# Remodelling a minibinder against a Penicillium terpene synthase protein

The target was a terpene synthase metal-binding domain-containing protein from Penicillium vulpinum, possibly just one domain of it.

Target sequence: MTIPFLKNILTIDKKRALPILREWRHWLLNVDSNTVDYFNTIEEYILYRAMNIGIRPCGPTMRFVMELDVTEEEVELANPILWYVCATIALTNDYWSWHKEALHAGPEHQMKIMSGVVILMKEKKVEAPEALEMLKQLACEYEQKVVDMCAGIFSKYPCASKDFHAYIQGQLWLVAGNNY

Starting binder, 72 residues: SFEEALERARRERTRESFEAAAEALVRDRARAAAELGRSLLESIPPGDRFKRSIVRFHLNMLEALSRGPLRQ

A model of the two together, with the target as the first chain:
Amino acid sequence: MTIPFLKNILTIDKKRALPILREWRHWLLNVDSNTVDYFNTIEEYILYRAMNIGIRPCGPTMRFVMELDVTEEEVELANPILWYVCATIALTNDYWSWHKEALHAGPEHQMKIMSGVVILMKEKKVEAPEALEMLKQLACEYEQKVVDMCAGIFSKYPCASKDFHAYIQGQLWLVAGNNY
Amino acid sequence: SFEEALERARRERTRESFEAAAEALVRDRARAAAELGRSLLESIPPGDRFKRSIVRFHLNMLEALSRGPLRQ
Repeated sequence: MTIPFLKNILTIDKKRALPILREWRHWLLNVDSNTVDYFNTIEEYILYRAMNIGIRPCGPTMRFVMELDVTEEEVELANPILWYVCATIALTNDYWSWHKEALHAGPEHQMKIMSGVVILMKEKKVEAPEALEMLKQLACEYEQKVVDMCAGIFSKYPCASKDFHAYIQGQLWLVAGNNY
Repeated sequence: SFEEALERARRERTRESFEAAAEALVRDRARAAAELGRSLLESIPPGDRFKRSIVRFHLNMLEALSRGPLRQ
């Protein structure tokens, strides 16, 4: 089963596909599974989920999908933005999936769900409805950071390559499309 | 498909036809990358909710890229 999908992306664009596969291989070899109890604060959860686990394949995937050539220096400029994109997506997914996940887990297991809702309930000593509102507000704040940082890049580097500007615009596409 | 859209754009030579080809490129490549994500889900035990949530995150990212920023 794994061979057919590897052949497909490698056949389409080997140069941009290889970094995707390297980052997924690195993730599979190095990431330990954690429980929600591992995290004491929402910031710890976001950092671990967005920065150390979710971000590594995201950049190469965007560059493959959009067929972009950007320099290593340009990737480094975009990485802080991509972190906020990944954080926004993670928080938004937790927000929209909570009721389904809570129903599936049942009352005995709801506090074991890997979700920012559970972490906020514990950290802030609130019930799920208030934790959901906090999560929504935090996602909105992170989304605004993405917007502001992208505007800053466009202002500071107006003469940068077309591909770099497209890569930055892609950050905005990701965070805006996440609300659907 | 991207190939069909690109061939049409080469014949028509309008901004709109080249933009359509670019959109088809993104959709075709997002579909191919999503096949990788679905295969990864098959290889991750259903009980490992953490690892599966990371793969689902990437599948959601690919859907967002396929839709673009424009709901205009």

The site was largely helical and hydrophobic. Binder helix 2 lay against target F5, L21, W24, F64 and V65, and reached the acidic D13 and E67. Binder helix 3 ran from target W27 and Y48, past C58 and I89, to W173 and L174. All structures and binding changes here were computed, and none was confirmed by measurement.

## The two contact helices

The first mutant combined A32->V, E42->Y and R49->K. Binder A32 had grazed target N8, I9 and I12, R49 had brushed target E101 and H104, and E42 had no steady partner. With these replacements, the binder was predicted to grip about as well as the start, which remained the running best. V32 packed on target I9 and I12, but binder E35 lost its hydrogen bond to target N8, perhaps offsetting the gain.

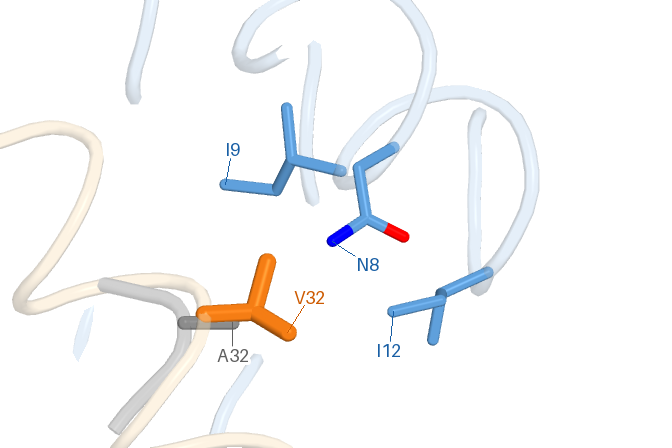
A32->V beside target N8, I9 and I12, with the old side chain gray, the new one orange and target residues blue. The close-ups each come from a single predicted structure, whose polar contacts are dashed; the discussion ignores those that don't recur across predictions.

F57->Y, L62->Q and L65->A altered helix 3, where F57 had touched target C58, C86 and I89, L62 target T61, and L65 target M62, V65 and L174. Predicted affinity diminished sharply versus the running best. No reliable pose emerged, possibly because glutamine and alanine removed too much hydrophobic surface.

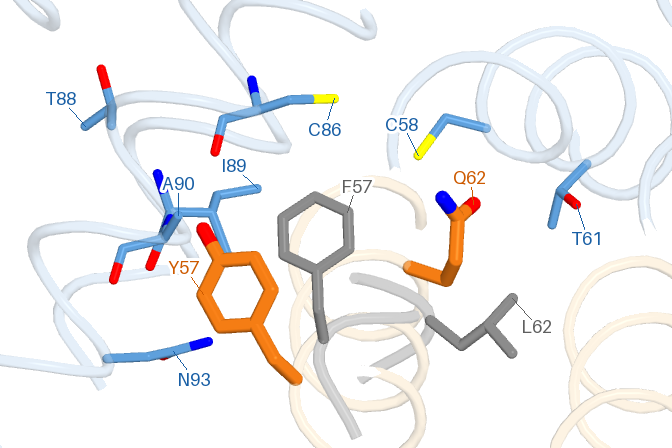
F57->Y and L62->Q, laid onto the earlier pose, near target C58, T61, C86 and I89.

I54->A shortened a helix 3 residue that had rested on target W24 and W27. The computed binding call was an improvement, and this mutant became the running best. A54 kept target W27 and gained I53. The branched isoleucine may have crowded the spot, with a methyl group letting the helix settle more comfortably.

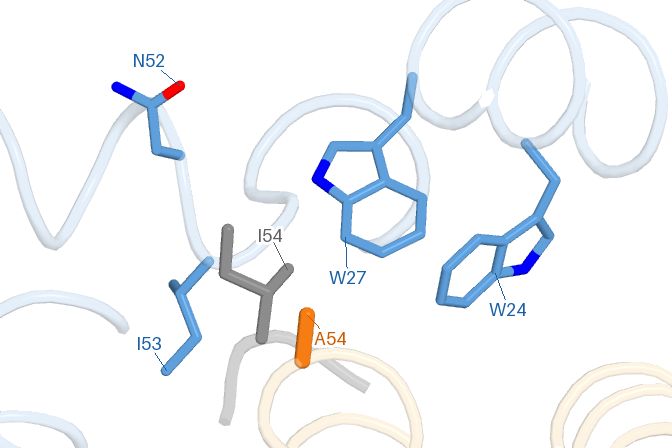
I54->A among target W24, W27, N52 and I53.

Next came A30->G, F50->E and F57->L. Binder A30 had met target V65, F50 target Y48 and M114, and F57 target I53, C86 and I89. This binder was predicted to underperform the running best by far, and had no dependable pose. Glycine may have loosened helix 2, or glutamate may have suited the aromatic site poorly.

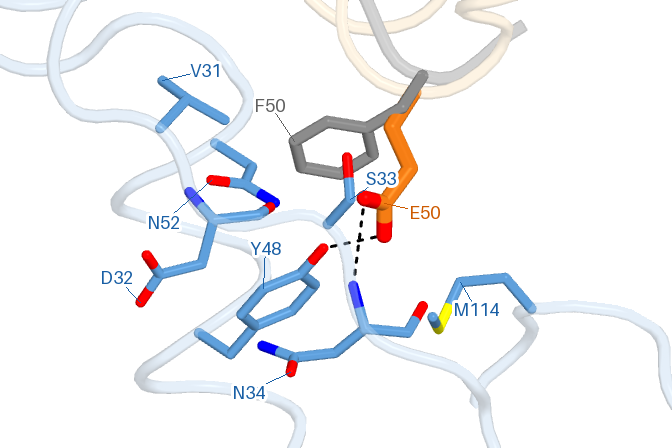
F50->E near target S33, N34, Y48 and M114.

V26->M, A33->M and A54->I enlarged three side chains. V26 had packed on target V65, A33 had skimmed target I9, F64 and V65, and A54 had touched target W27 and I53. For this variant, predicted affinity fell relative to the running best. M26 added target M66, and M33 packed on target I9, I20, T61 and F64, so extra contacts did not guarantee a gain. Restoring isoleucine at 54 probably contributed to the loss.

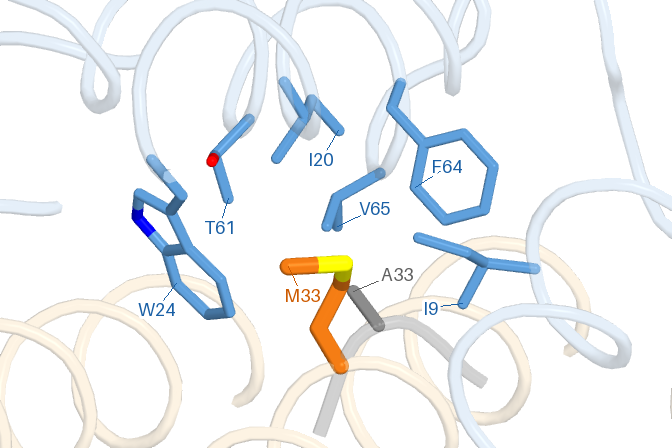
A33->M among target I9, I20, T61 and F64.

## Helix 3 and its neighbours

A30->S, L65->F and G68->A were tried together. A30 had contacted target V65 and L65 target V65, M66 and L174, while G68 had no regular contact. With them, the binder was expected to grip less well than the running best. F65 shifted to target M62, W173 and L174, and S30 only grazed target V65, so weaker packing on that valine was a plausible cause.

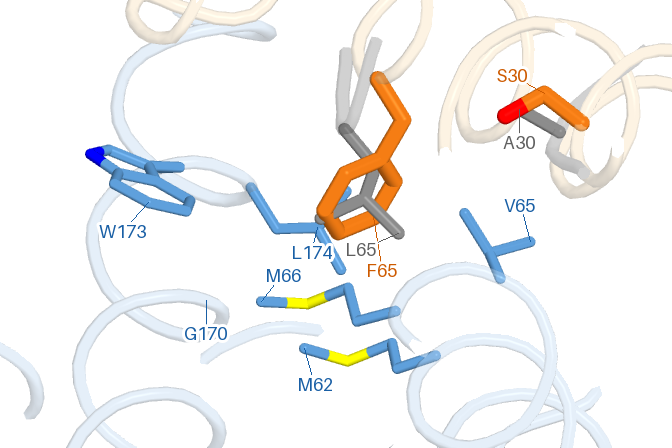
L65->F and A30->S around target M62, V65, W173 and L174.

F50->T, A54->M and F57->I changed the start of helix 3. F50 had lain on target Y48 and M114, A54 on target W27 and I53, and F57 on target I53, C86 and I89. Modelled affinity diminished against the running best. T50 hydrogen-bonded to the target N34 backbone and M54 added target Y48 and R49, but I57 kept only target I89. Binder H58 lost target G54 and C58, suggesting that bulk at 54 displaced the helix.

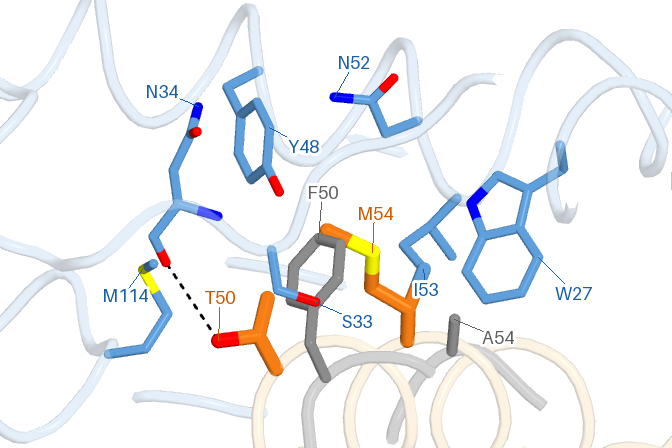
F50->T and A54->M near target W27, N34, Y48 and I53.

Another mutant carried L36->F, K51->E and R67->L. L36 had touched target L21, K51 target W27 and V31, and R67 target Y180 and the G177 backbone. The predicted call was much weaker binding than the running best. No trustworthy pose remained to explain it, though both the larger ring and the charge reversal were suspects.

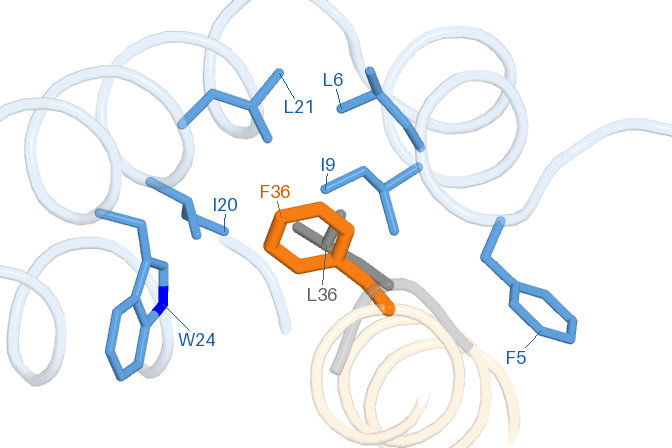
L36->F near target F5, I9, L21 and W24.

L65->I changed only the shape of a side chain that had packed on target V65, M66 and L174. This binder was predicted to underperform the running best. I65 retained just target L174. Isoleucine branches closer to the backbone, and apparently could not fill this hydrophobic patch as leucine did.

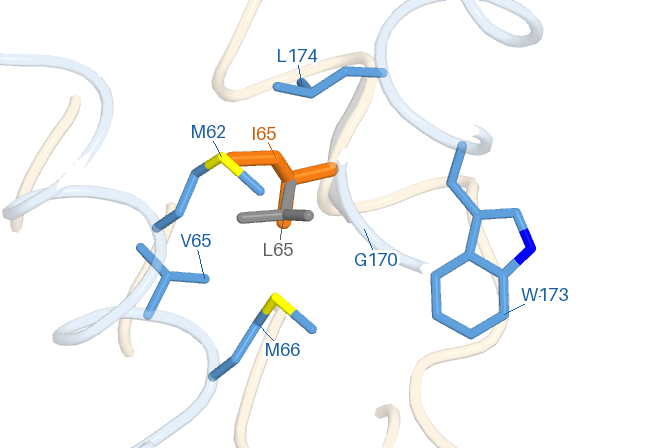
L65->I beside target V65, M66 and L174.

I44->S, L62->M and P69->A followed. Loop residue I44 had brushed target L28, L62 had met target T61, and P69 target W173. For this variant, computed affinity dropped below the running best. M62 added target V65, but A69 scarcely reached target W173, and binder L25, V26 and V55 each lost a contact. Thinner packing may have outweighed the gain.

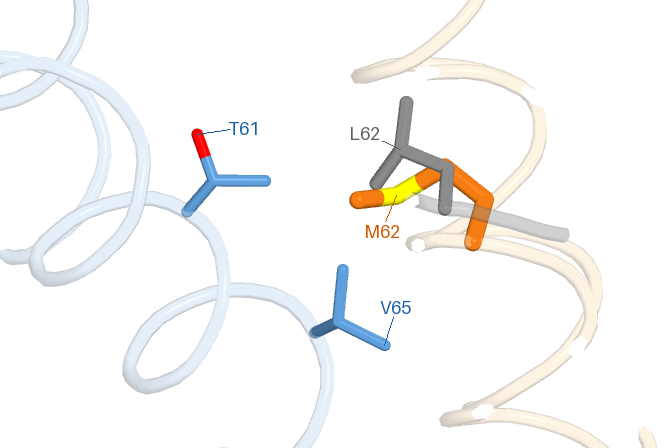
L62->M beside target T61 and V65.

## The acidic edge and the aromatic positions

R29->H, S39->Q and K51->Y spanned both helices. R29 had formed salt bridges with target D13 and E67 and a hydrogen bond to the target F64 backbone. S39 had no steady contact, and K51 had lain on target W27 and V31. With these replacements, the binder was predicted to grip far worse than the running best, and no credible pose was found. Histidine, shorter and mostly neutral, probably could not bridge both acids, although the other replacements may have contributed.

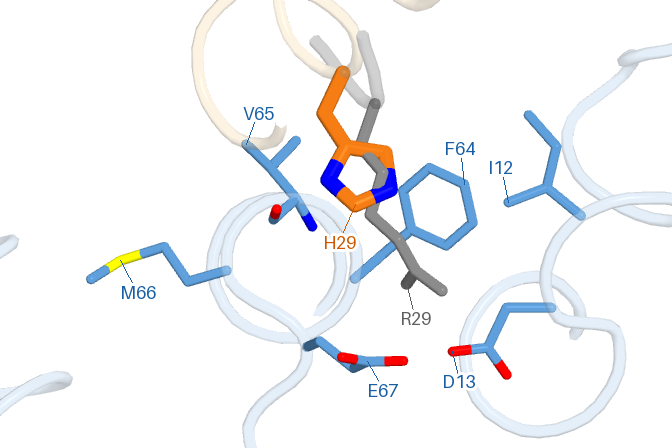
R29->H, laid onto the earlier pose, near target D13, F64 and E67.

F57->Y alone added a hydroxyl to the ring that had touched target I53, C86 and I89. Predicted affinity was roughly retained, and the running best stood. Y57 packed only on target I89, yet was tolerated. That pointed to L62->Q or L65->A as the likelier trouble in the earlier mutant containing it.

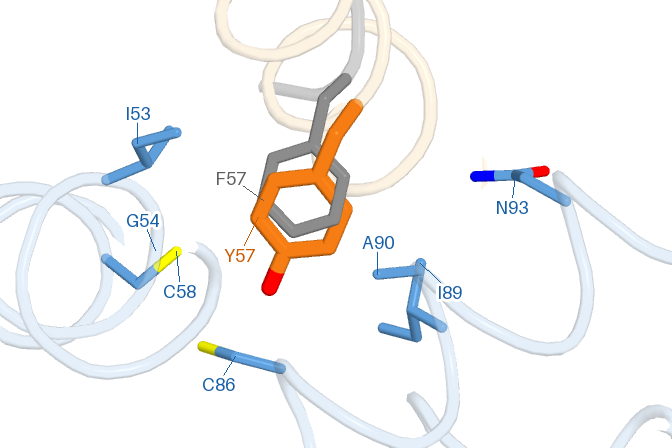
F57->Y near target I53, C86, I89 and N93.

L36->V, F50->Y and R67->L came next. L36 had contacted target L21, F50 target Y48 and M114, and R67 target G177 and Y180. The computed call was essentially unchanged, so the running best was kept. V36 moved to target L6 and I9, Y50 packed on target V31, Y48 and I53, and L67 made no lasting contact. The arginine at 67 therefore seemed dispensable.

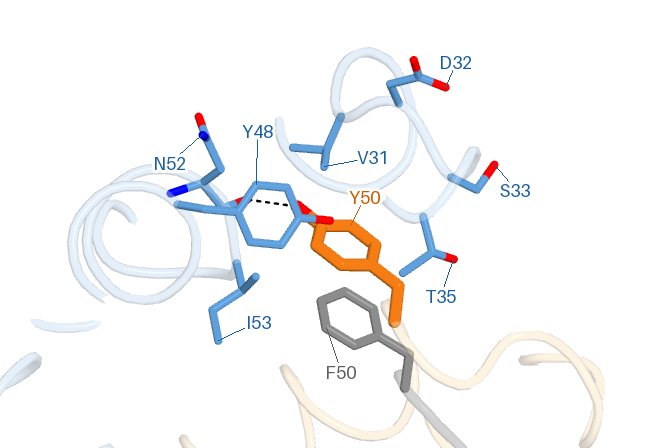
F50->Y near target V31, Y48 and I53.

## The ends of helix 3 and the adjoining loop

F57->L, A64->S and P69->L were combined. F57 had packed on target I53, C86 and I89, A64 on target G177, and P69 on target W173. This binder was predicted to outperform the running best, and replaced it. L57 met target I89 and N93, S64 stayed on G177, and L69 reached target M66 as well as W173. Leucine's longer reach at 69 may have helped, but no replacement could be credited alone. Evidently F57->L had not by itself doomed the earlier mutant carrying it.

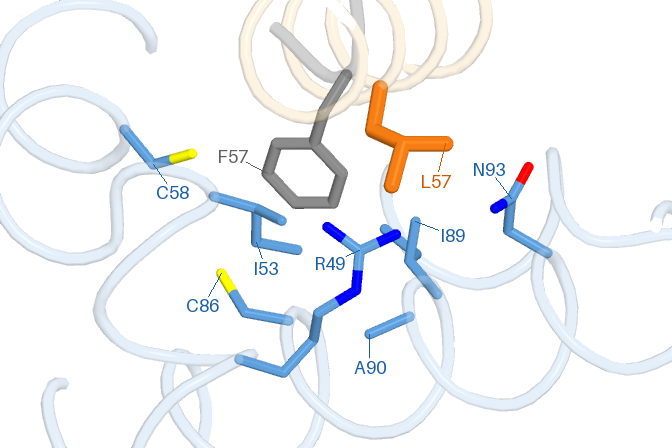
F57->L near target C86, I89 and N93.

P45->D placed a charge at a loop position with no steady target contact. For this variant, expected affinity stayed about level, and the running best was unchanged. D45 found no partner either, as would fit a position facing solvent.

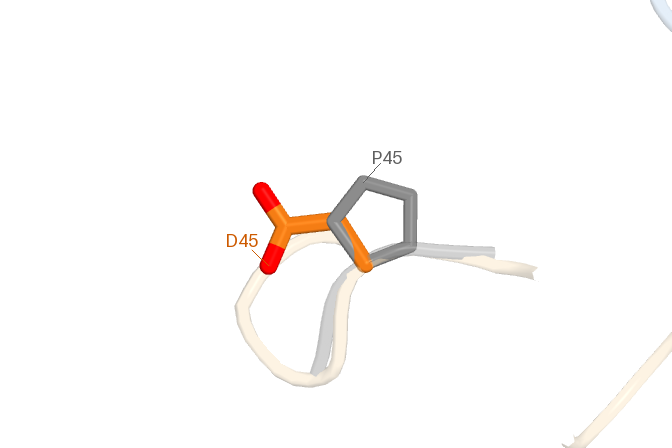
P45->D, with no target residue close enough to be drawn.

L25->F, F50->M and L65->E formed another mutant. L25 had grazed target E67, F50 had touched target Y48, R49, N52 and M114, and L65 target M62, V65 and W173. With these, the binder was predicted to grip far more weakly than the running best. There was no convincing pose, and burying a carboxylate in the hydrophobic patch around binder position 65 was the likeliest cause.

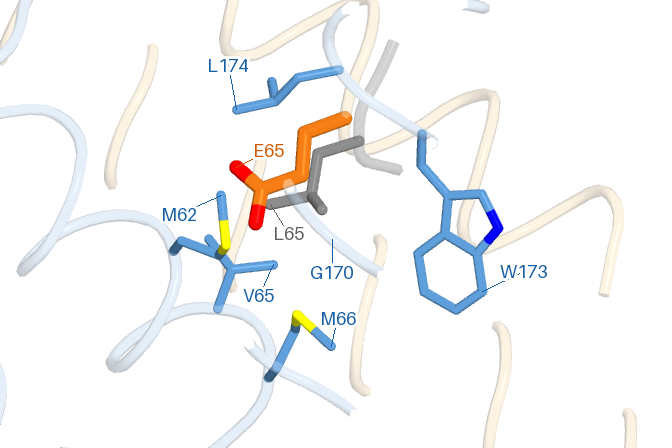
L65->E among target M62, V65, W173 and L174.

R10->K, L40->I and F50->Q touched all three helices. R10 had no steady contact, L40 had packed on target W24 and L28, and F50 on target Y48, R49, N52 and M114. Predicted affinity improved, making this the running best. K10 stayed clear of the target and I40 kept the same partners. Q50 packed on target S33 and M114 and hydrogen-bonded to target Y48 and the N34 backbone. Threonine had made only the backbone bond, so glutamine's longer amide may have mattered, though it was never tested alone.

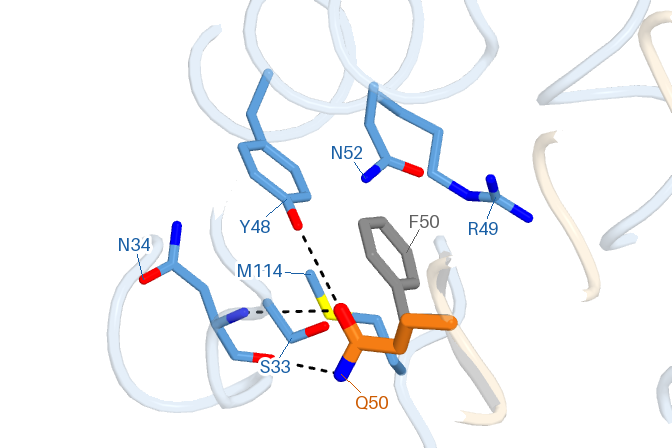
F50->Q beside target S33, N34, Y48 and M114.

E35->R, L36->F and A54->L were then tried. E35 had touched target F5 and hydrogen-bonded to target N8, L36 had met target L21 and W24, and A54 target N52 and I53. The modelled call was weaker binding than the running best. F36 and L54 gained packing, but R35 lost steady contact, and binder Q50 and K51 lost their bonds to the target backbone. Crowding at 54 was again a possible reason.

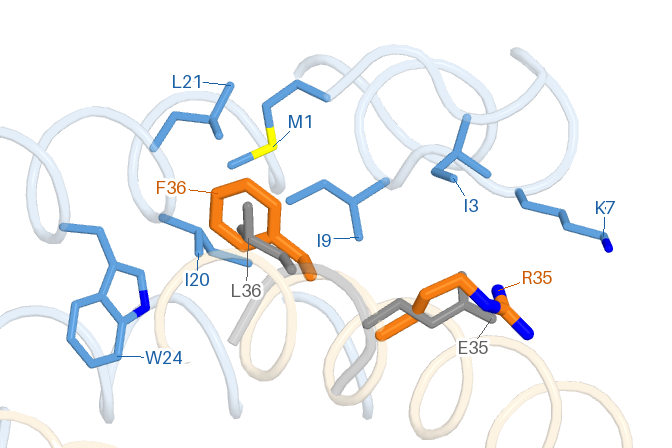
L36->F and E35->R near target I9, I20, L21 and W24.

## The resulting interface

The overall best carried R10->K, L40->I, F50->Q, I54->A, F57->L, A64->S and P69->L. It was predicted to bind far better than the start, with a confidently modelled interface in which binder S64 hydrogen-bonded to the backbone of target W173, L174 and G177.

Final binder: SFEEALERAKRERTRESFEAAAEALVRDRARAAAELGRSILESIPPGDRQKRSAVRLHLNMLESLSRGLLRQ

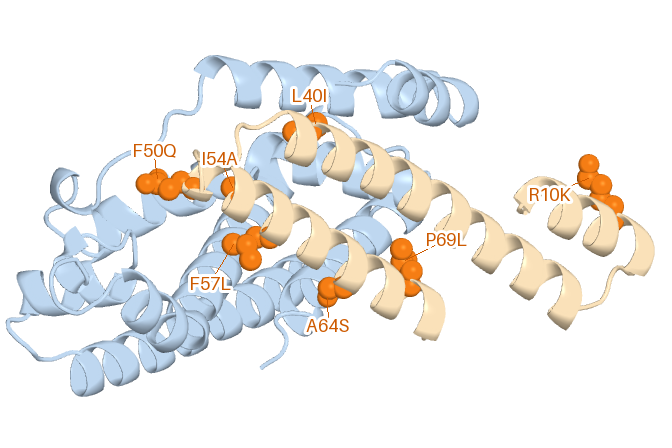
The final complex, with the target pale blue, the binder pale orange and side chains that differ from the start as orange spheres.

## What this target wants

The predictions favored a small side chain at binder position 54, beside target I53, and leucine at 65, against target M62, V65 and W173. Single replacements supported both. The favored design also kept hydrophobic side chains at 36, 40 and 55 around target W24, and at 57 and 61 against target I89.

With evidence only from combined replacements, the predictions favored arginine at 29 between target D13 and E67, glutamine at 50 for target N34 and Y48, lysine at 51 along target W27, serine at 64, and leucine at 69 on target M66 and W173. They argued against bulk at 54, phenylalanine at 36, acidic residues at 50 or 51, and any of the tested substitutes for leucine at 65.